Biochemist: A lone tyrosine stands out on this target, in a helix just past the cysteine motif of a cysteine-rich CPCC domain-containing protein from a Magnetococcales bacterium.

The target reads: MQATNNDKPRTHCLVCGFDFGQEVIREDDCPCCGFFMGYFWEDAGLEHIRIGRLHWIEKQKARWDSPAMQPAEWSVDKAWAQVRANVPKKFQ

The starting minibinder reads: QEEEEESSDSFMKAMKLLKRIYKESALARKYFKKIYNLIAPVIDNEKALEKVAEKLRKLLDYLREARKGKISDKELEKKIKEVIKEIERIVDNN

Co-folded model of the target and the binder:
Amino acid sequence: MQATNNDKPRTHCLVCGFDFGQEVIREDDCPCCGFFMGYFWEDAGLEHIRIGRLHWIEKQKARWDSPAMQPAEWSVDKAWAQVRANVPKKFQ
Amino acid sequence: QEEEEESSDSFMKAMKLLKRIYKESALARKYFKKIYNLIAPVIDNEKALEKVAEKLRKLLDYLREARKGKISDKELEKKIKEVIKEIERIVDNN
């Protein structure tokens, strides 16, 4: 059982906050941070989400896994803004 | 091997291999969380991650042999567990 039973369906990546535009499924790949959404369906710990996020931002400089989809005005600051806007606070 | 040529990050390369394993075998999916949890602690250790990627490619080869009928599901599960122990050793040594 998920702690989010009363929440809206998840439409965003838990790592970076990318908006899939529809309900996230286990088989989704995030084009932004590059993480496979199946990593987090099996109760991967909050710690592992945070570690993946920091690796993406600090080592990859928040570059998108699919460069063609990266906005022209993208930056580490915008990556953090996306996280804070779109990732549920308990997963931040 | 060709699947990860465009990745410049060893962690993301390993993650893409793990994703392929997940998609190619329902049996391997049972072990997905365990493998991910082993890899996450060495996220910044490029040398360890290169060794992990090697083991994940080996696992992909086993999955493809099972798909061809060359090994049974029981033998495949045994191979999966062997690869997991190899990854545990890599992580424990780094």

Structural biologist: Every structure and change in binding here is a prediction, with nothing measured. Each variant edits the running best binder, initially that starting design.

Biochemist: Take loop edits D9E and I43T with K23R in helix 1. Better, worse or a tie?

Structural biologist: The starting design has no reliable docked position, so its residues have no assignable contacts. The prediction is a tie, still unplaced, and the edits are dropped.

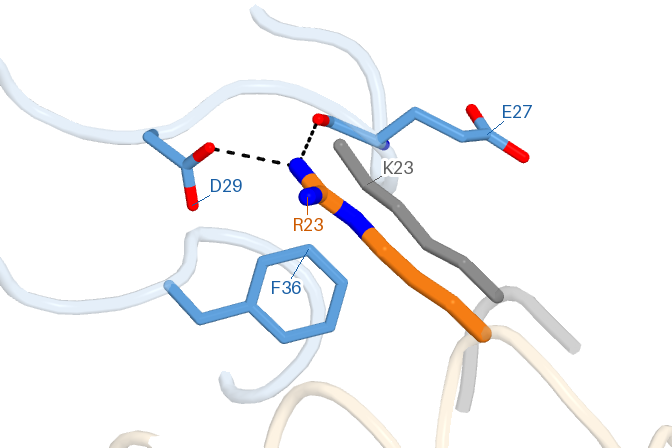
K23R near target Glu27, Asp29 and Phe36, with the old side chain gray, the new one orange and target residues blue. Dashes in these pictures mark polar contacts in a single prediction; the discussion ignores those that don't recur across predictions.

Biochemist: Does Y22F in helix 1, with K33N in helix 2, gain or lose affinity?

Structural biologist: Neither original residue has a known partner. Predicted affinity is conserved. Removing a hydroxyl and a charge leaves the docking unresolved.

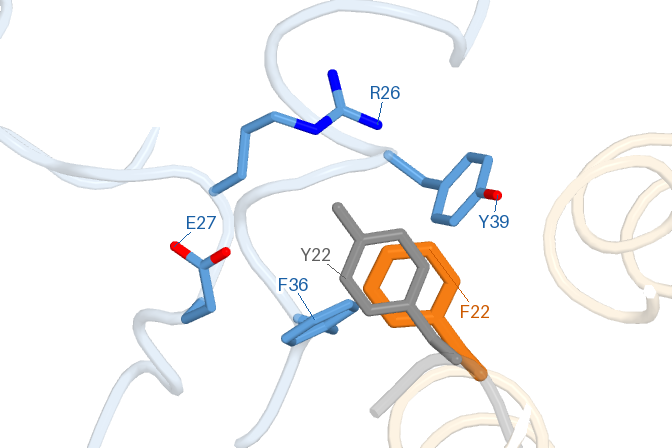
Y22F near target Arg26, Glu27, Phe36 and Tyr39.

Biochemist: How would binding shift with F11L in helix 1?

Structural biologist: Phe11's contacts are undefined. Predicted binding does not shift. Leucine does settle against target Phe35 and His55, plausible company for a greasy side chain, but the starting design remains the running best.

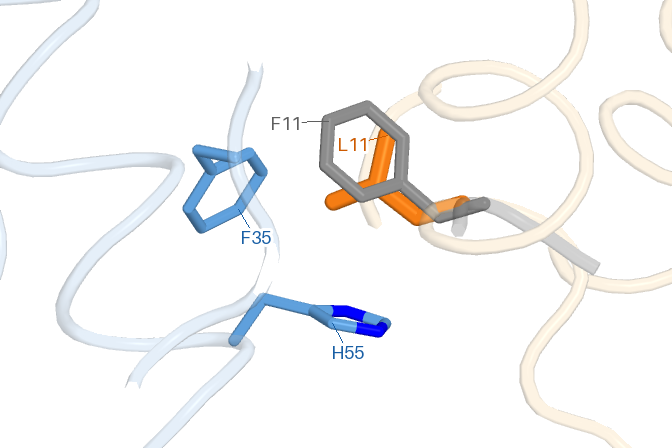
F11L near target Phe35 and His55.

Biochemist: Suppose K16N were present in helix 1. A poorer binder?

Structural biologist: Lys16 cannot be placed against the target. The variant is expected to be about as good, and its neutral asparagine cannot be placed either.

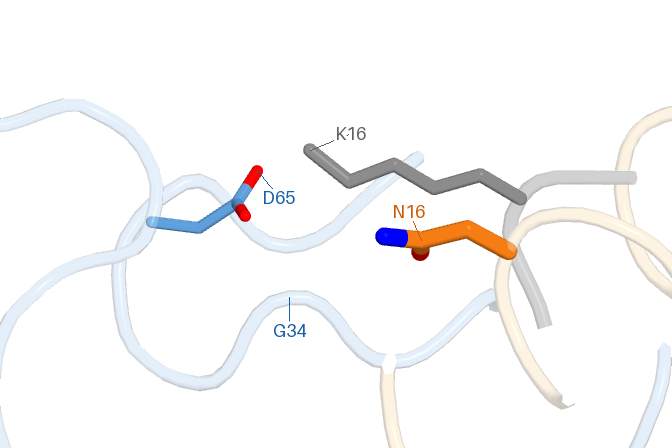
K16N near target Gly34 and Asp65.

Biochemist: How would you label F11L combined with I43Y and, in helix 2, A40S?

Structural biologist: All three positions start without defined partners. It is a computed tie. Leu11's packing does not reappear, so that earlier arrangement may be fragile.

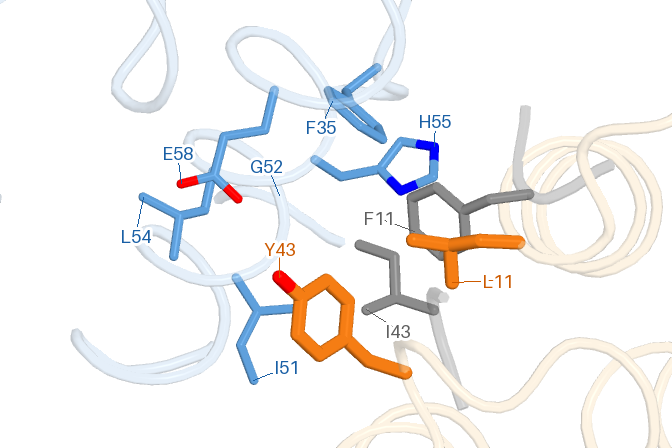
I43Y and F11L near target Phe35, Ile51 and His55.

Biochemist: Is affinity gained or lost with M12W in helix 1?

Structural biologist: Met12 has no established contact. Neither, by prediction: the large indole ring yields no dependable docking.

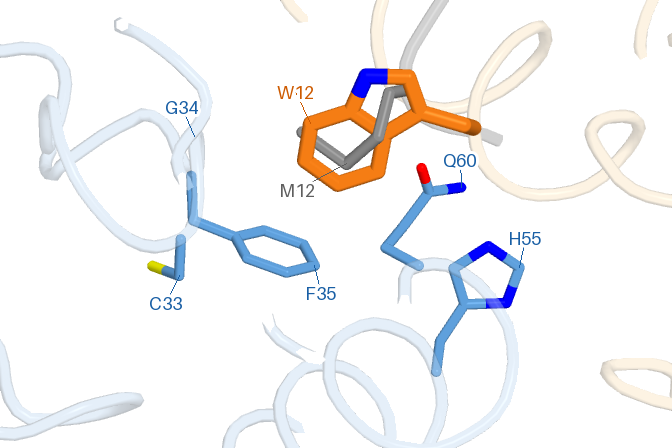
M12W near target Gly34, Phe35 and His55.

Biochemist: What would D9S, with N37T in helix 2, do to binding?

Structural biologist: What Asp9 and Asn37 touch is uncertain. Modelled binding stays level, and the two small hydroxyl side chains find no definite partners.

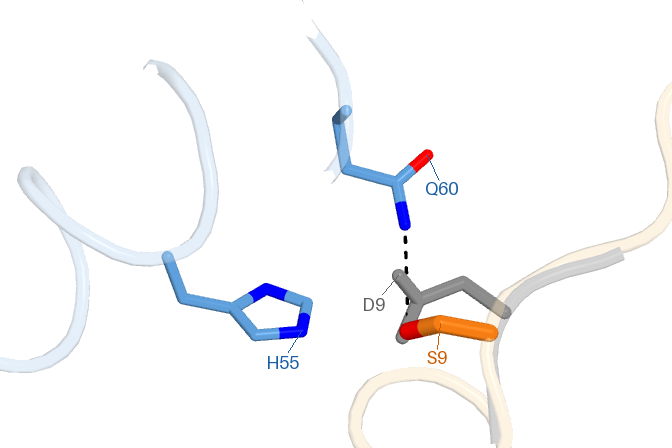
D9S near target His55 and Gln60.

Biochemist: Would L18K in helix 1, together with K23R and A40K, make a poorer binder?

Structural biologist: The original contacts are again unknown. Yes, it is predicted to be poorer. Lysines at two nonpolar positions might disturb packing, but without a trustworthy complex no contact explains the loss.

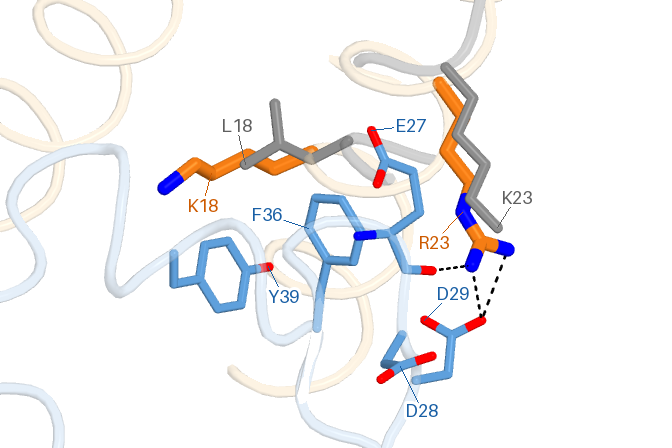
K23R and L18K near target Glu27, Asp29, Phe36 and Tyr39.

Biochemist: Better, worse or tied for M15A, K19N and K23E, all in helix 1?

Structural biologist: The methionine and both lysines have no settled partners. The prediction is tied, though a docked arrangement appears. Ala15 grazes target Phe35, while Asn19 and Glu23 lean on target Phe36. Glu23 also nears target Asp29, and repulsion may offset that packing. These edits are dropped too.

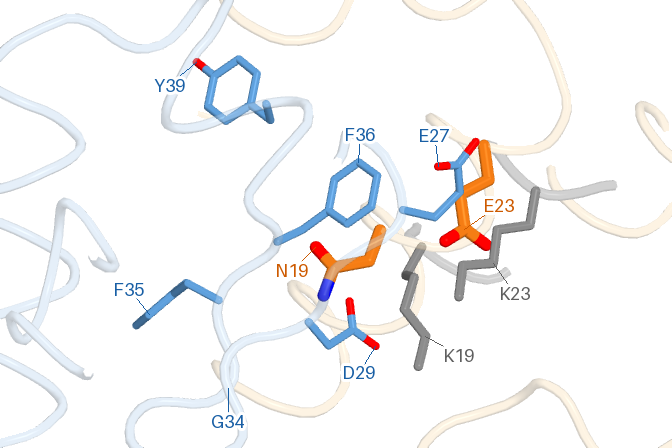
K19N and K23E near target Glu27, Asp29 and Phe36.

Biochemist: Does Y22D with the loop edit D44E gain or lose affinity?

Structural biologist: Tyr22 and Asp44 lack assignable contacts. Computed affinity holds steady. With neither version docked, this says little about the ring's value.

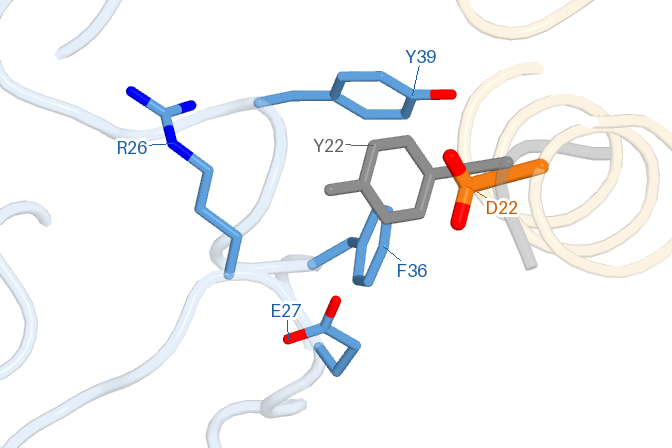
Y22D near target Arg26, Glu27, Phe36 and Tyr39.

Biochemist: How would binding respond to K23N with Y36W in helix 2?

Structural biologist: Lys23 and Tyr36 are unplaced. No shift is expected, and the docking stays uncertain, so we keep the starting design.

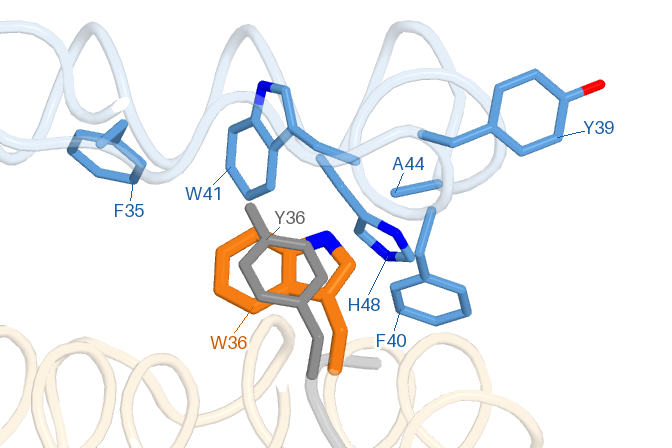
Y36W near target Tyr39, Phe40 and His48.

Biochemist: Suppose helix 2 carried K33R and P41A. Would the binder be poorer?

Structural biologist: Neither old residue has a defined contact. No, it is predicted to be better, and becomes the running best. Arg33 rests against target Asp43 and His48, while Ala41 makes no lasting contact. Arginine offers a broad charged tip, and replacing proline may steady the helix, but their contributions cannot be separated.

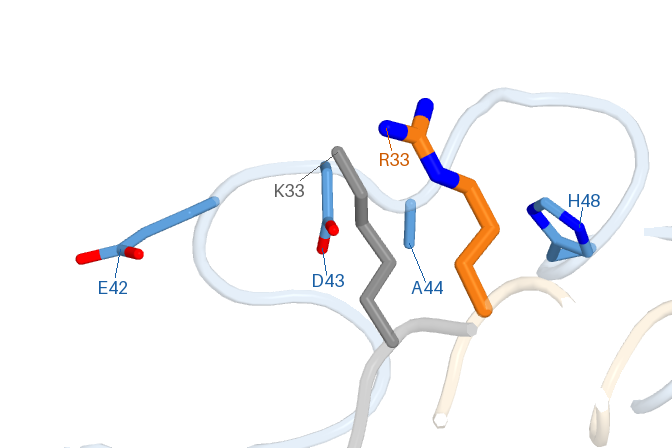
K33R near target Asp43 and His48.

Biochemist: How do you rate K16E and R33Q with F32V in helix 2?

Structural biologist: Lys16 forms a salt bridge with target Asp65, Phe32 lies against target Tyr39, and Arg33 meets target Asp43 and His48. It is a predicted tie. Glu16 loses the bridge, Val32 keeps the packing, and Gln33 hydrogen bonds to the target backbone at Glu42 and Asp43. Binder Tyr36 gains target Phe40, while binder Met12 leaves target Gly34 and Phe35. Gains and losses may cancel, and the running best stands.

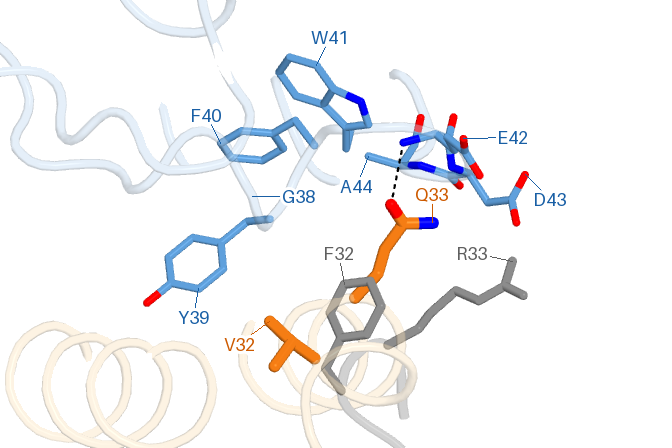
R33Q and F32V near target Tyr39, Glu42 and Asp43.

Biochemist: Do F32I and N37D together gain or lose affinity?

Structural biologist: Phe32 touches target Tyr39, and Asn37 hydrogen bonds to target His48. The variant gains predicted affinity, so both edits stay. Ile32 and Asp37 keep those partners, and binder Met15 and Tyr36 now reach target Phe40, though Met15 loses a backbone hydrogen bond to target Tyr39. Perhaps the smaller isoleucine allows closer seating, or the carboxylate accepts histidine's hydrogen bond better.

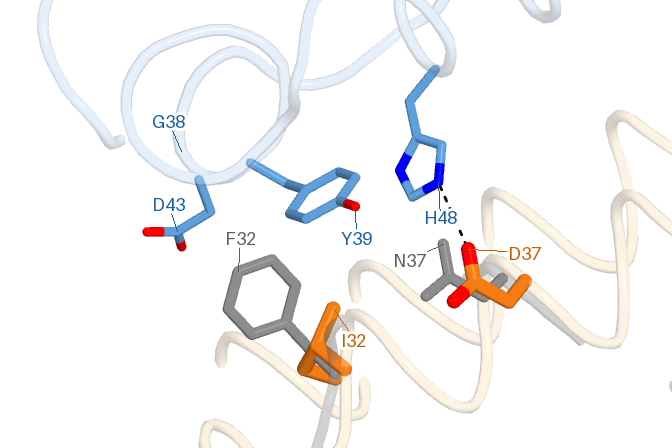
F32I and N37D near target Tyr39 and His48.

Biochemist: How would binding shift with the loop edit E6R, plus K16R and K23L?

Structural biologist: Glu6 has no stable partner, Lys16 pairs with target Asp65, and Lys23 lies on target Phe36. Predicted binding strengthens greatly, and all three carry forward. Arg6 forms a salt bridge with target Asp65, which Arg16 only brushes, and Leu23 packs against target Glu27. Reversing a charge beside an acidic residue plausibly helps, though no edit is isolated.

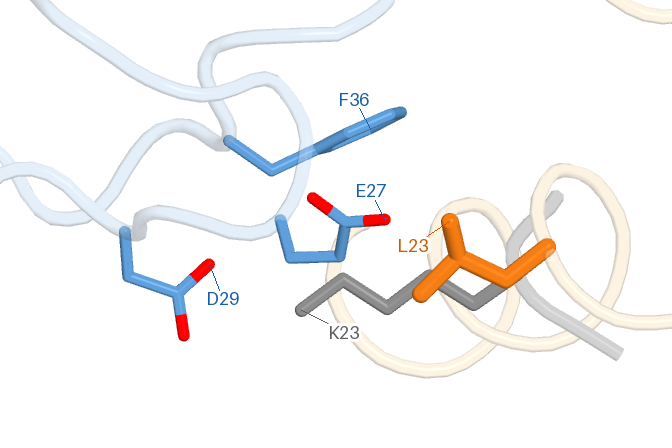
K23L near target Glu27, Asp29 and Phe36.

Biochemist: With R29I in helix 2, would it bind more poorly?

Structural biologist: Arg29 forms a salt bridge with target Asp43 but sits close to the positive target Arg26. No, binding is predicted to improve, and the edit is kept. Ile29 just skims that arginine, while binder Lys19, Leu23 and Tyr36 gain packing on target Glu27, Arg26 and Ile51, respectively. Relieving repulsion probably outweighs the lost bridge.

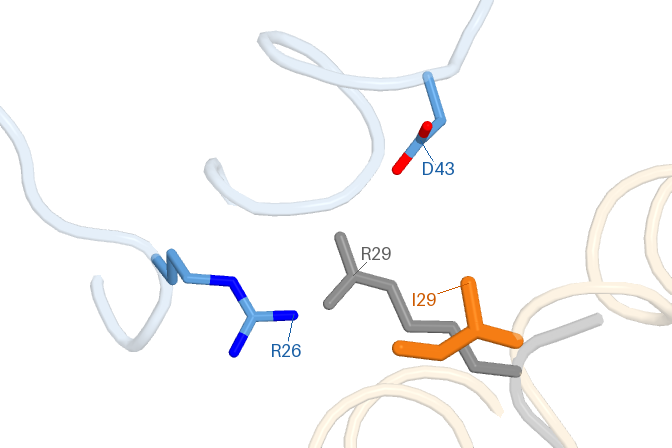
R29I near target Arg26 and Asp43.

Biochemist: Is A40Y better, worse or a tie?

Structural biologist: Ala40 nestles against target Ile51. The prediction is worse, so alanine stays. Tyr40 keeps that contact and hydrogen bonds to the backbone of target His48, but the binder shifts. Its Met15 leaves target Phe35 and Phe40 for Tyr39, and its Lys19 loses a hydrogen bond to target Glu27's backbone. The ring seems too bulky for this spot.

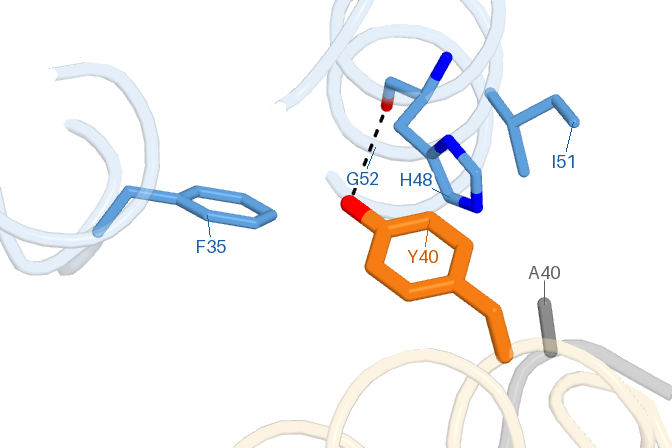
A40Y near target Phe35, His48, Ile51 and Gly52.

Biochemist: Which design is best overall?

Structural biologist: The one carrying E6R, K16R, K23L, R29I, F32I, K33R, N37D and P41A. It is predicted to bind far better than the start, with a confidently modelled interface.

Its sequence is: QEEEERSSDSFMKAMRLLKRIYLESALAIKYIRKIYDLIAAVIDNEKALEKVAEKLRKLLDYLREARKGKISDKELEKKIKEVIKEIERIVDNN

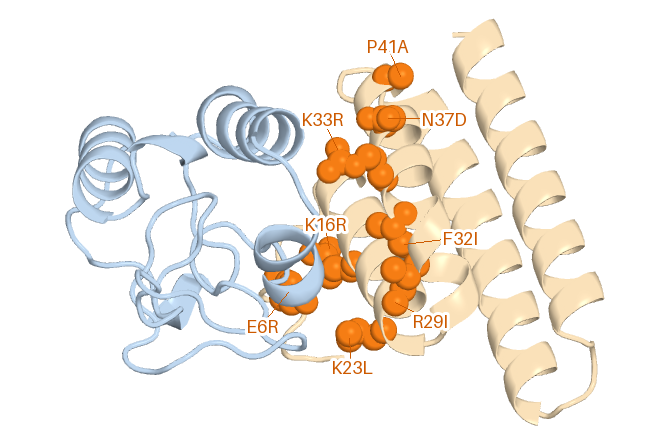
The final complex, with the target pale blue, the binder pale orange and side chains that differ from the start as orange spheres.

Biochemist: So what does this target want?

Structural biologist: The predictions favor nonpolar and aromatic side chains over the target's Phe35, Phe36, Tyr39, Phe40 and Ile51. The binder supplies Phe11, Met12, Met15, Tyr22, Ile32 and Tyr36, its two tyrosines also making hydrogen bonds.

Around that patch, they favor matched charges. In the final complex, binder Arg6 and Arg16 pair with target Asp65, Arg6 and Lys19 with target Asp29, and binder Asp44 with target Lys59. Binder Asp9, Arg33 and Asp37 hydrogen bond to target His55, the Asp43 backbone and His48, respectively. Many of these preferences rest on modelled contacts or grouped edits.

The clearest single-edit lessons concern what to avoid: a positive charge at binder position 29, beside target Arg26, where isoleucine fares better, and a bulky ring at position 40, where alanine fits against target Ile51.